A binder for the STAS/SEC14 domain-containing protein from Pseudomonadota must cover a mostly helical surface rich in tryptophan, phenylalanine and leucine. Such side chains offer few hydrogen bonds to orient a partner, and the chemical problem is to complement their irregular shapes with a small protein that stays folded and soluble. All structures and binding effects described here are inferred by computation, and none is measured.

Target sequence: MITTDHQPNLVSVAVFGEFTLADYKEFEEIVNYKVQFEGPVNLLFDLREMAGFTLDVAWEEIKFSRRHARDFRRIAVLTEDQWLTWSAWISQLFVEAEVLVFADETEARSWLEAAAEPAQ

The starting design is a three-helix minibinder of 69 residues: GPQELAEKIAQLTPEQKEALKEHILDFMEDYLEFKENNGLEDTPELRQLFLQSQLESIDKFVDEQLAQQ

Predicted structure:
């Protein structure tokens, strides 16, 4: 299950319980919509309450990263899980965005806000 | 570790980085086929084995690419 929130140039997604293929498809639709109307966006991906995911969702995430390689400016991932930290590092190989992992939401949001400045 | 591997990856040419990306995609696809063909479930133990296998696969591939420079 996911919850979403969005502000100018930011998509926030929090995952609760299992991250399913249906949840992933909802997430992709939101990103596609934001990018269509705002161009490249920042992403806050909150995985702190995620209980698990299937490997087919991991496969879809990698394919998503390839399709959206230029659609993000900064991606902040909230987790303390070593596996998810490694997965975020793998995703870095497929996107042009900076990808960082944070334990603290306030630090993650501050880092994303620094990237929200208009292009000069 | 991951930092050491990241430093090796930074030494790849753009073409070698694209080859690495294709290798990673092929590895995931092969792993999913292996899981399905053997009726394996997504357990924490299986995901840990996958992670270890993936890290070894990437490291070996990158070393082979660097040796070709």
């Amino acid at each position: 299950m996911i919850t979403t929130d969005h502000q100018p140039n930011l998509v926030s997604v929090a995952v609760f319980g299992e991250f399913t293929l249906a949840d992933y498809k909802e997430f992709e639709e939101i990103v596609n919509y934001k990018v269509q109307f705002e161009g490249p966006v920042n992403l806050l991906f909150d995985l702190r309450e995620m209980a698990g995911f299937t490997l087919d969702v991991a496969w879809e995430e990698i394919k998503f990263s390839r399709r959206h390689a230029r659609d993000f400016r900064r991606i902040a991932v909230l987790t303390e899980d070593q596996w998810l930290t490694w997965s975020a590092w793998i995703s870095q190989l497929f996107v042009e965005a900076e990808v960082l992992v944070f334990a603290d939401e306030t630090e993650a949001r501050s880092w994303l806000e620094a990237a929200a400045e208009p292009a000069q | 570790g991951p930092q050491e591997l990241a430093e090796k990856i930074a030494q790849l040419t753009p073409e070698q980085k694209e080859a690495l990306k294709e290798h990673i995609l092929d590895f995931m696809e092969d792993y999913l086929e292996f899981k399905e063909n053997n009726g394996l479930e997504d357990t924490p133990e299986l995901r840990q084995l996958f992670l270890q296998s993936q890290l070894e696969s990437i490291d070996k591939f990158v070393d082979e690419q660097l040796a070709q420079q």

Each trial mutates the best design so far, called the template, and is judged against it. Mutations are carried forward only when the variant improves on that template.

## Trial 1: Positions 42 and 51

The predicted outcome of Asp42 to Ile with Leu51 to Tyr is a large loss of binding. In the template, the loop residue Asp42 lies against the target's Thr54 and Leu55 and hydrogen-bonds to the latter's backbone, while binder Leu51 meets the target's Trp83 and Trp86. The variant cannot be placed reliably. Isoleucine cannot keep that hydrogen bond and tyrosine may crowd the tryptophans, but their effects are not separable.

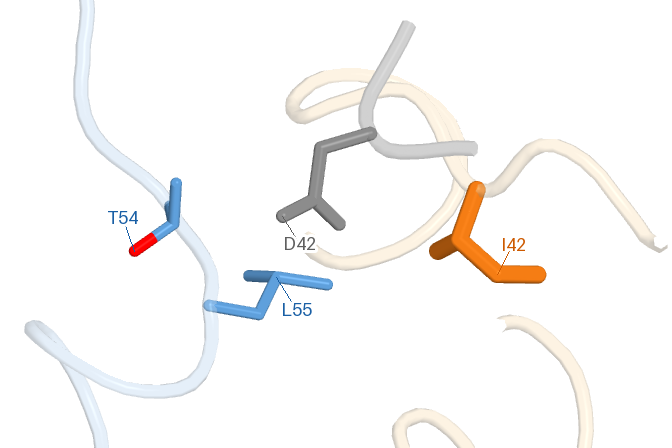
Asp42 to Ile is laid onto the template's pose, with the old side chain gray, the new one orange and the target's Thr54 and Leu55 blue. Each close-up shows one of several predicted models, with close polar atoms joined by dashes; the text goes by what most predictions agree on, which may be fewer bonds.

## Trial 2: Positions 50 and 55

Here Phe50 to Tyr with Leu55 to Gly sharply lowers predicted binding. In the template's third helix, Phe50 has no consistent target contact, whereas Leu55 rests on the target's Trp86. No dependable binding geometry emerges for the variant. Glycine removes a nonpolar side chain and tends to destabilize helices, a plausible cause, although the tyrosine may contribute.

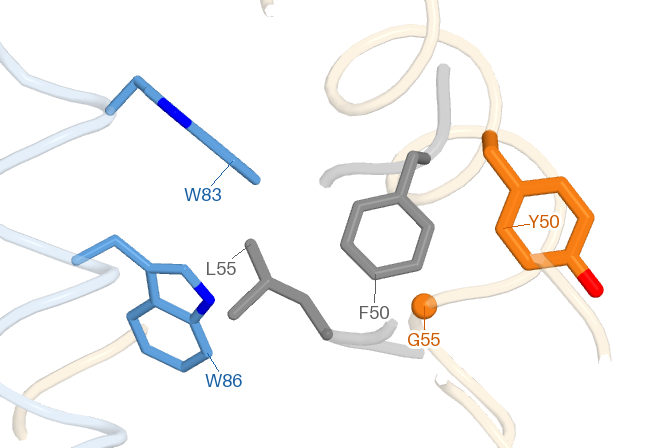
Leu55 to Gly and Phe50 to Tyr are laid onto the template's pose beside the target's Trp83 and Trp86.

## Trial 3: Position 31

Predicted affinity for the Tyr31 to Met variant stays about the same. The tyrosine, in the second helix, touches the target's Leu55, and methionine does not maintain this contact. Binder Arg47 now reaches that leucine, which may compensate.

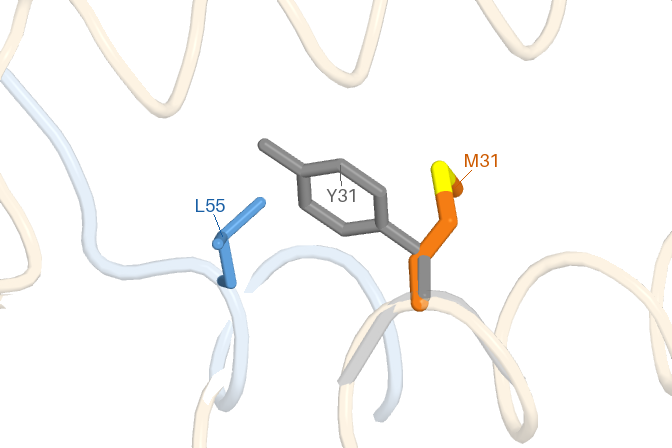
Tyr31 to Met is shown beside the target's Leu55.

## Trial 4: Position 25

The computed outcome of Leu25 to Asp is a loss of binding. The leucine sits among the target's Trp59, Ile62, Arg66 and Phe94, and the variant's placement is uncertain. Even with an arginine nearby, stripping water from a carboxylate in such nonpolar surroundings is probably costly.

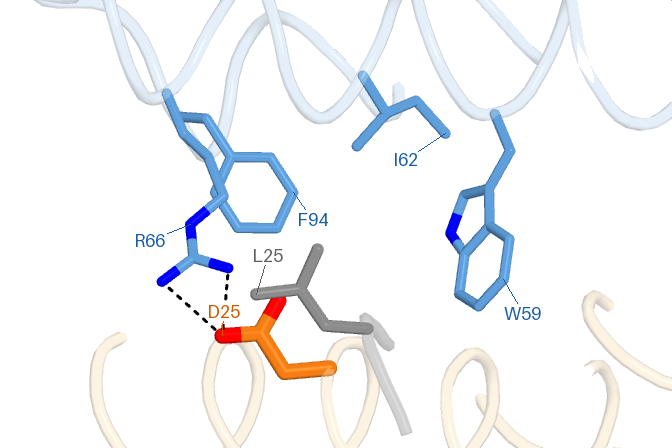
Leu25 to Asp is shown with the target's Trp59, Ile62, Arg66 and Phe94.

## Trial 5: Positions 21 and 42

Here Lys21 to Arg with Asp42 to Ala keeps modelled binding steady. Arginine retains the lysine's contact with target Phe94 and adds a hydrogen bond to the backbone of target Leu93. Alanine gives up the aspartate's hold on the target's Thr54 and Leu55. Elsewhere, binder Glu18 forms a salt bridge with target Arg66, and binder Lys35 leaves target Leu55. Gains and losses may cancel, but Asp42 appears dispensable in this combination.

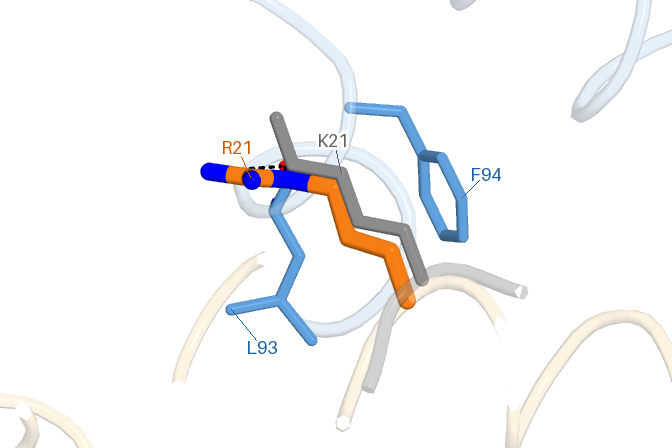
Lys21 to Arg is shown with the target's Leu93 and Phe94.

## Trial 6: Positions 24 and 32

Predicted affinity for the variant combining Ile24 to Glu and Leu32 to Glu goes down steeply. Binder Ile24 normally meets the target's Phe94, and binder Leu32 covers the target's Leu55 and Trp59. The variant has no trustworthy bound arrangement. Charge on this nonpolar face of the second helix is the likely difficulty, though neither mutation is tested alone.

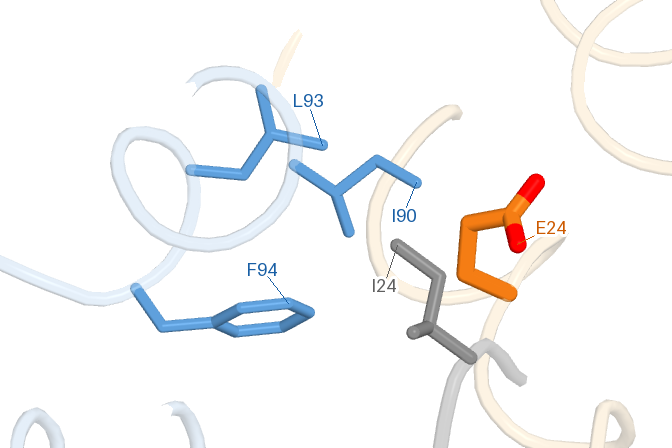
Ile24 to Glu is shown with the target's Ile90, Leu93 and Phe94.

## Trial 7: Position 28

The expected outcome of Met28 to Lys is a loss of binding. Methionine fits against the target's Ala58, Trp59 and Ile62, while the lysine's contacts cannot be assigned with confidence. Both side chains are long and flexible, which suggests that the charged tip is what suits this patch poorly.

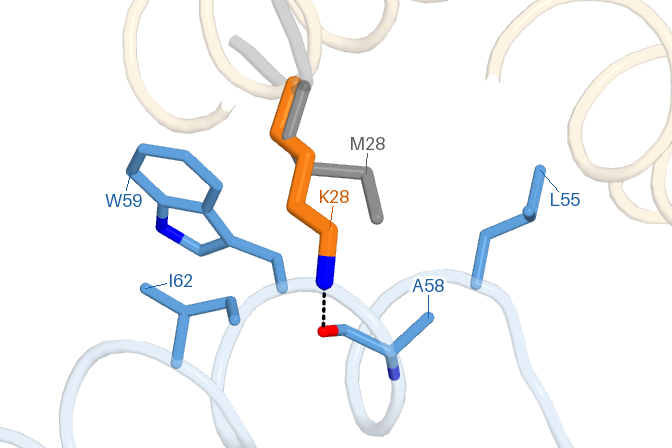
Met28 to Lys is shown with the target's Leu55, Ala58, Trp59 and Ile62.

## Trial 8: Positions 6 and 58

Here Ala6 to Lys with Ile58 to Val raises predicted binding, and both mutations enter the template. Lysine, like alanine, contacts the target's Trp89, and its longer chain may cover the ring better. Binder Ile58 grazes the target's Trp86 and Ile90, whereas valine grazes only the latter. Binder Leu25 also loses contact with target Ile62. These small shifts do not establish which mutation is responsible.

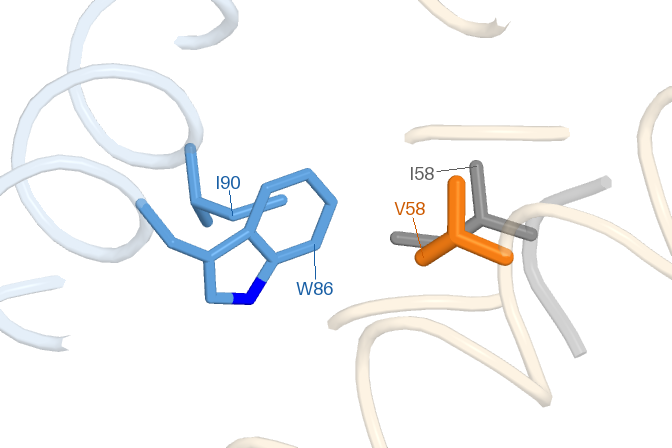
Ile58 to Val is shown with the target's Trp86 and Ile90.

## Trial 9: Position 6

Predicted affinity for the Lys6 to Met variant is essentially unchanged. Both side chains lie on the target's Trp89, although binder Met28 loses target Ile62 in the variant. A positive charge therefore seems unnecessary at position 6.

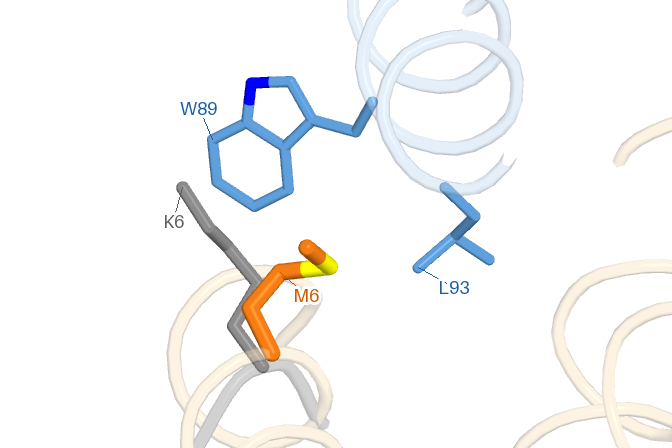
Lys6 to Met is shown with the target's Trp89 and Leu93.

## Trial 10: Positions 31 and 51

The modelled outcome of Tyr31 to Leu with Leu51 to Phe is no real change in binding. Position 31 loses the target's Leu55, while the phenylalanine keeps the leucine's contact with target Trp83 and extends to target Phe53. Binder Met28 again parts from target Ile62. An aromatic ring thus appears tolerable at position 51, at least in this pairing.

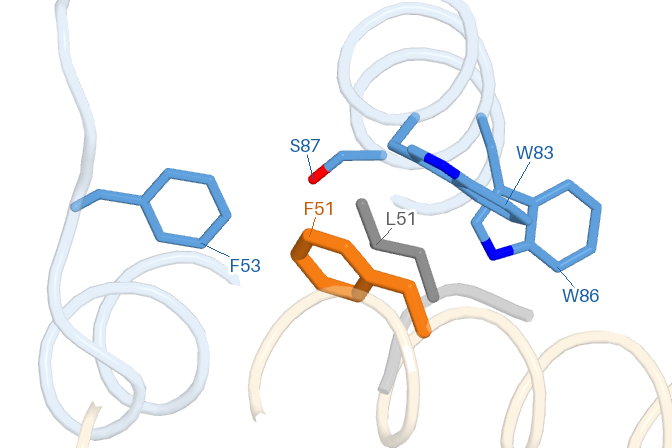
Leu51 to Phe is shown with the target's Phe53, Trp83, Trp86 and Ser87.

## Trial 11: Position 47

Here Arg47 to Ile raises computed binding and is carried forward. The arginine forms a salt bridge with the target's Glu18, lies against its Gly52 and Phe53, and hydrogen-bonds to the backbone of that phenylalanine. Isoleucine instead settles on the target's Phe53, Thr54 and Leu55. Contacts of binder Met28 with target Ile62 and of binder Leu46 with target Leu55 lapse. Compact nonpolar packing may be worth more here than polar bonds that compete with water.

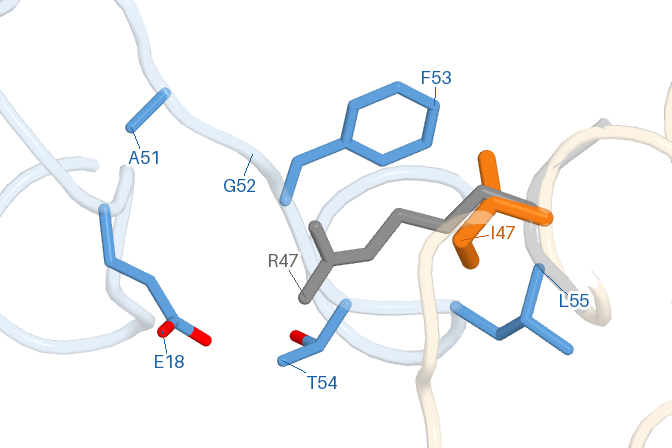
Arg47 to Ile is shown with the target's Glu18 and its segment from Ala51 to Leu55.

## Trial 12: Positions 9 and 21

Predicted affinity for the variant with Ile9 to Trp and Lys21 to Val goes down. Where the isoleucine only brushes target Leu93, tryptophan engages both that residue and target Trp89. Valine keeps the lysine's contact with target Phe94 but no longer reaches target Leu93. The bulky ring may fit awkwardly, or the shorter reach at position 21 may outweigh the added contact.

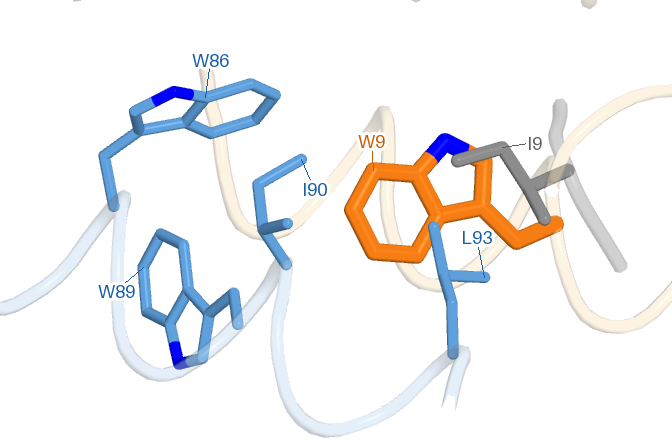
Ile9 to Trp is shown with the target's Trp86, Trp89, Ile90 and Leu93.

## Trial 13: Positions 6 and 52

The predicted outcome of Lys6 to Met with Gln52 to Asn is no appreciable change in binding. Position 6 stays on the target's Trp89 and position 52 on its Trp83, consistent with both sites accepting some variation.

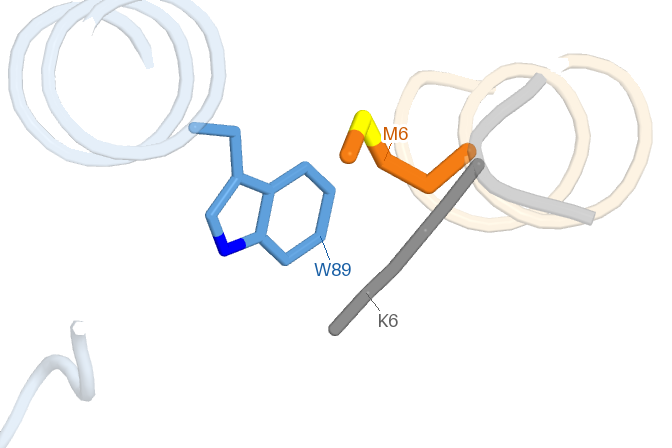
Lys6 to Met is shown against the target's Trp89.

## Trial 14: Position 29

Here Glu29 to Asp keeps expected binding steady. Glutamate leans on the target's Trp59, and the shorter aspartate makes no lasting contact. That interaction probably contributes little.

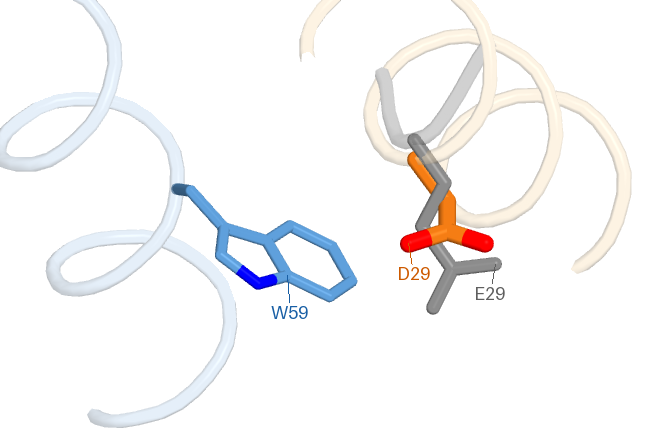
Glu29 to Asp is shown beside the target's Trp59.

## Trial 15: Position 5

Predicted affinity for the Leu5 to Val variant goes up greatly, and it becomes the template. Both residues contact the target's Trp86, so the contacts do not explain the gain. The smaller side chain may let the first helix seat more comfortably.

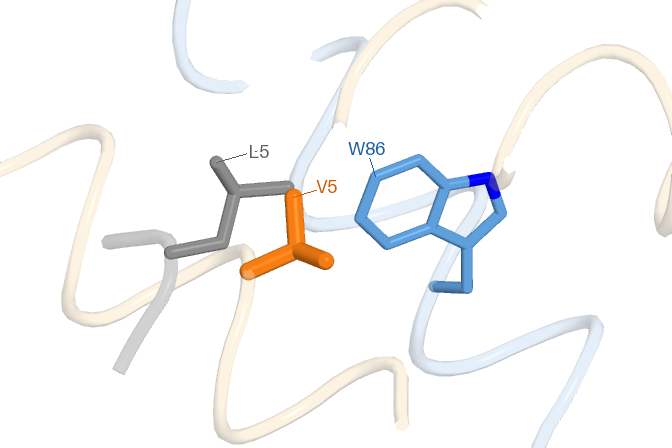
Leu5 to Val is shown against the target's Trp86.

## Trial 16: Position 2

The computed outcome of Pro2 to Leu is no real change in binding. Proline touches only the target's Trp86, whereas leucine also spreads over its Gln82 and Trp83. Binder Leu46 regains target Leu55, but binder Gln48 leaves target Trp83, and binder Asp42 approaches the similarly charged target Asp56. These changes may offset one another.

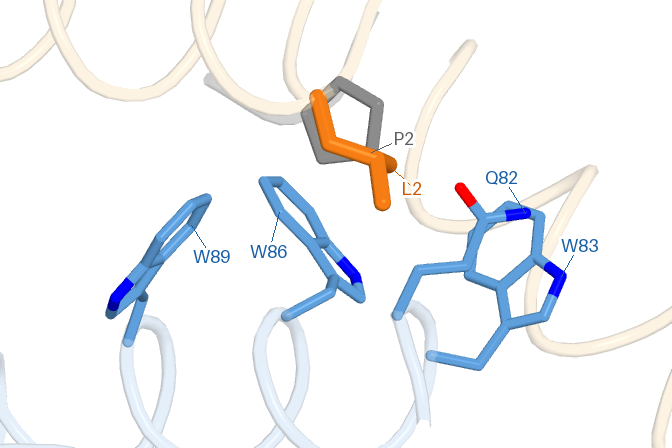
Pro2 to Leu is shown with the target's Gln82, Trp83, Trp86 and Trp89.

## Trial 17: Positions 9 and 25

Here Ile9 to Ala with Leu25 to Ile raises predicted binding, and both are retained. Position 9 exchanges a glancing contact with target Leu93 for packing against target Trp89, while position 25 keeps the target's Trp59, Arg66 and Phe94. Binder Lys6, Leu46 and Gln54 gain the target's Trp86, Leu55 and Ile90, respectively. This suggests a broader settling of the interface, which cannot be credited to either mutation alone.

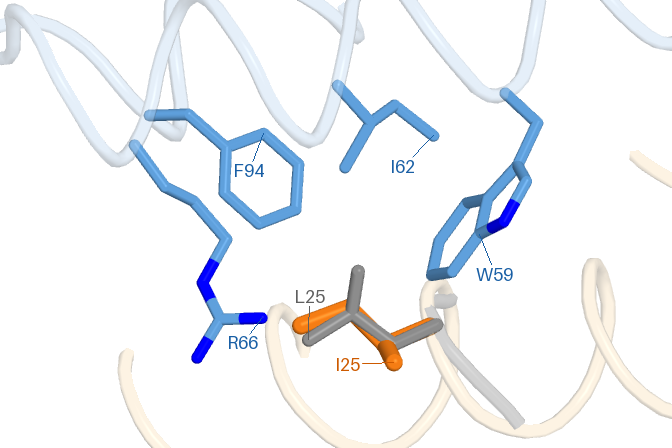
Leu25 to Ile is shown with the target's Trp59, Ile62, Arg66 and Phe94.

## Trial 18: Positions 55 and 58

Predicted affinity for the variant with Leu55 to Met and Val58 to Ile stays about the same. Binder position 55 still meets the target's Trp83 and Trp86, and position 58 the target's Trp86 and Trp89. These conservative exchanges appear to preserve the packing.

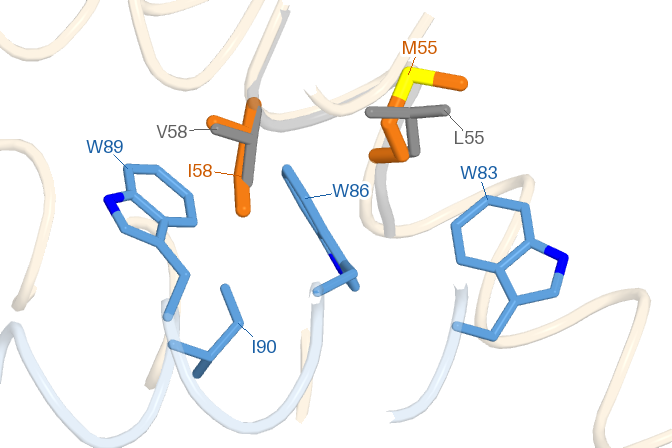
Val58 to Ile and Leu55 to Met are shown with the target's Trp83, Trp86, Trp89 and Ile90.

## What the predictions favor

The best design is the template from trial 17, which carries Leu5 to Val, Ala6 to Lys, Ile9 to Ala, Leu25 to Ile, Arg47 to Ile and Ile58 to Val. Its predicted binding is far better than that of the starting design, and its interface is modelled with confidence.

Final sequence: GPQEVKEKAAQLTPEQKEALKEHIIDFMEDYLEFKENNGLEDTPELIQLFLQSQLESVDKFVDEQLAQQ

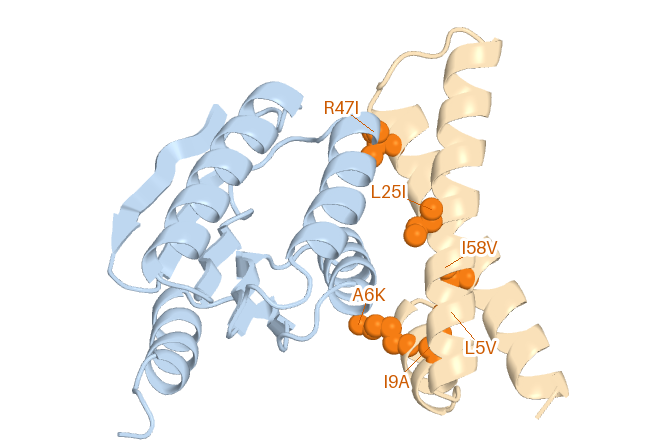
The final complex is shown with the target pale blue, the binder pale orange and the side chains that differ from the start as orange spheres.

The predictions favor a nonpolar face on the binder's second helix, where Ile24, Ile25, Met28 and Leu32 together cover the target's Leu55, Trp59 and Phe94. In the third helix, they favor isoleucine over arginine at position 47, against the target's Phe53 to Leu55, and substantial hydrophobic side chains at binder positions 51 and 55, by the target's Trp83 and Trp86. In the first helix, smaller residues appear to suit the target's Trp86 and Trp89: valine at position 5 and, less certainly, alanine at position 9.

Binder positions 2, 6, 29, 31 and 52 tolerate the alternatives tried, and a long side chain at position 21 may help by reaching target Leu93. The predictions argue against charge at positions 25 and 28. On the weaker evidence of paired mutations, they also argue against glutamate at positions 24 and 32, glycine at position 55, tryptophan at position 9, and isoleucine at position 42 combined with tyrosine at position 51.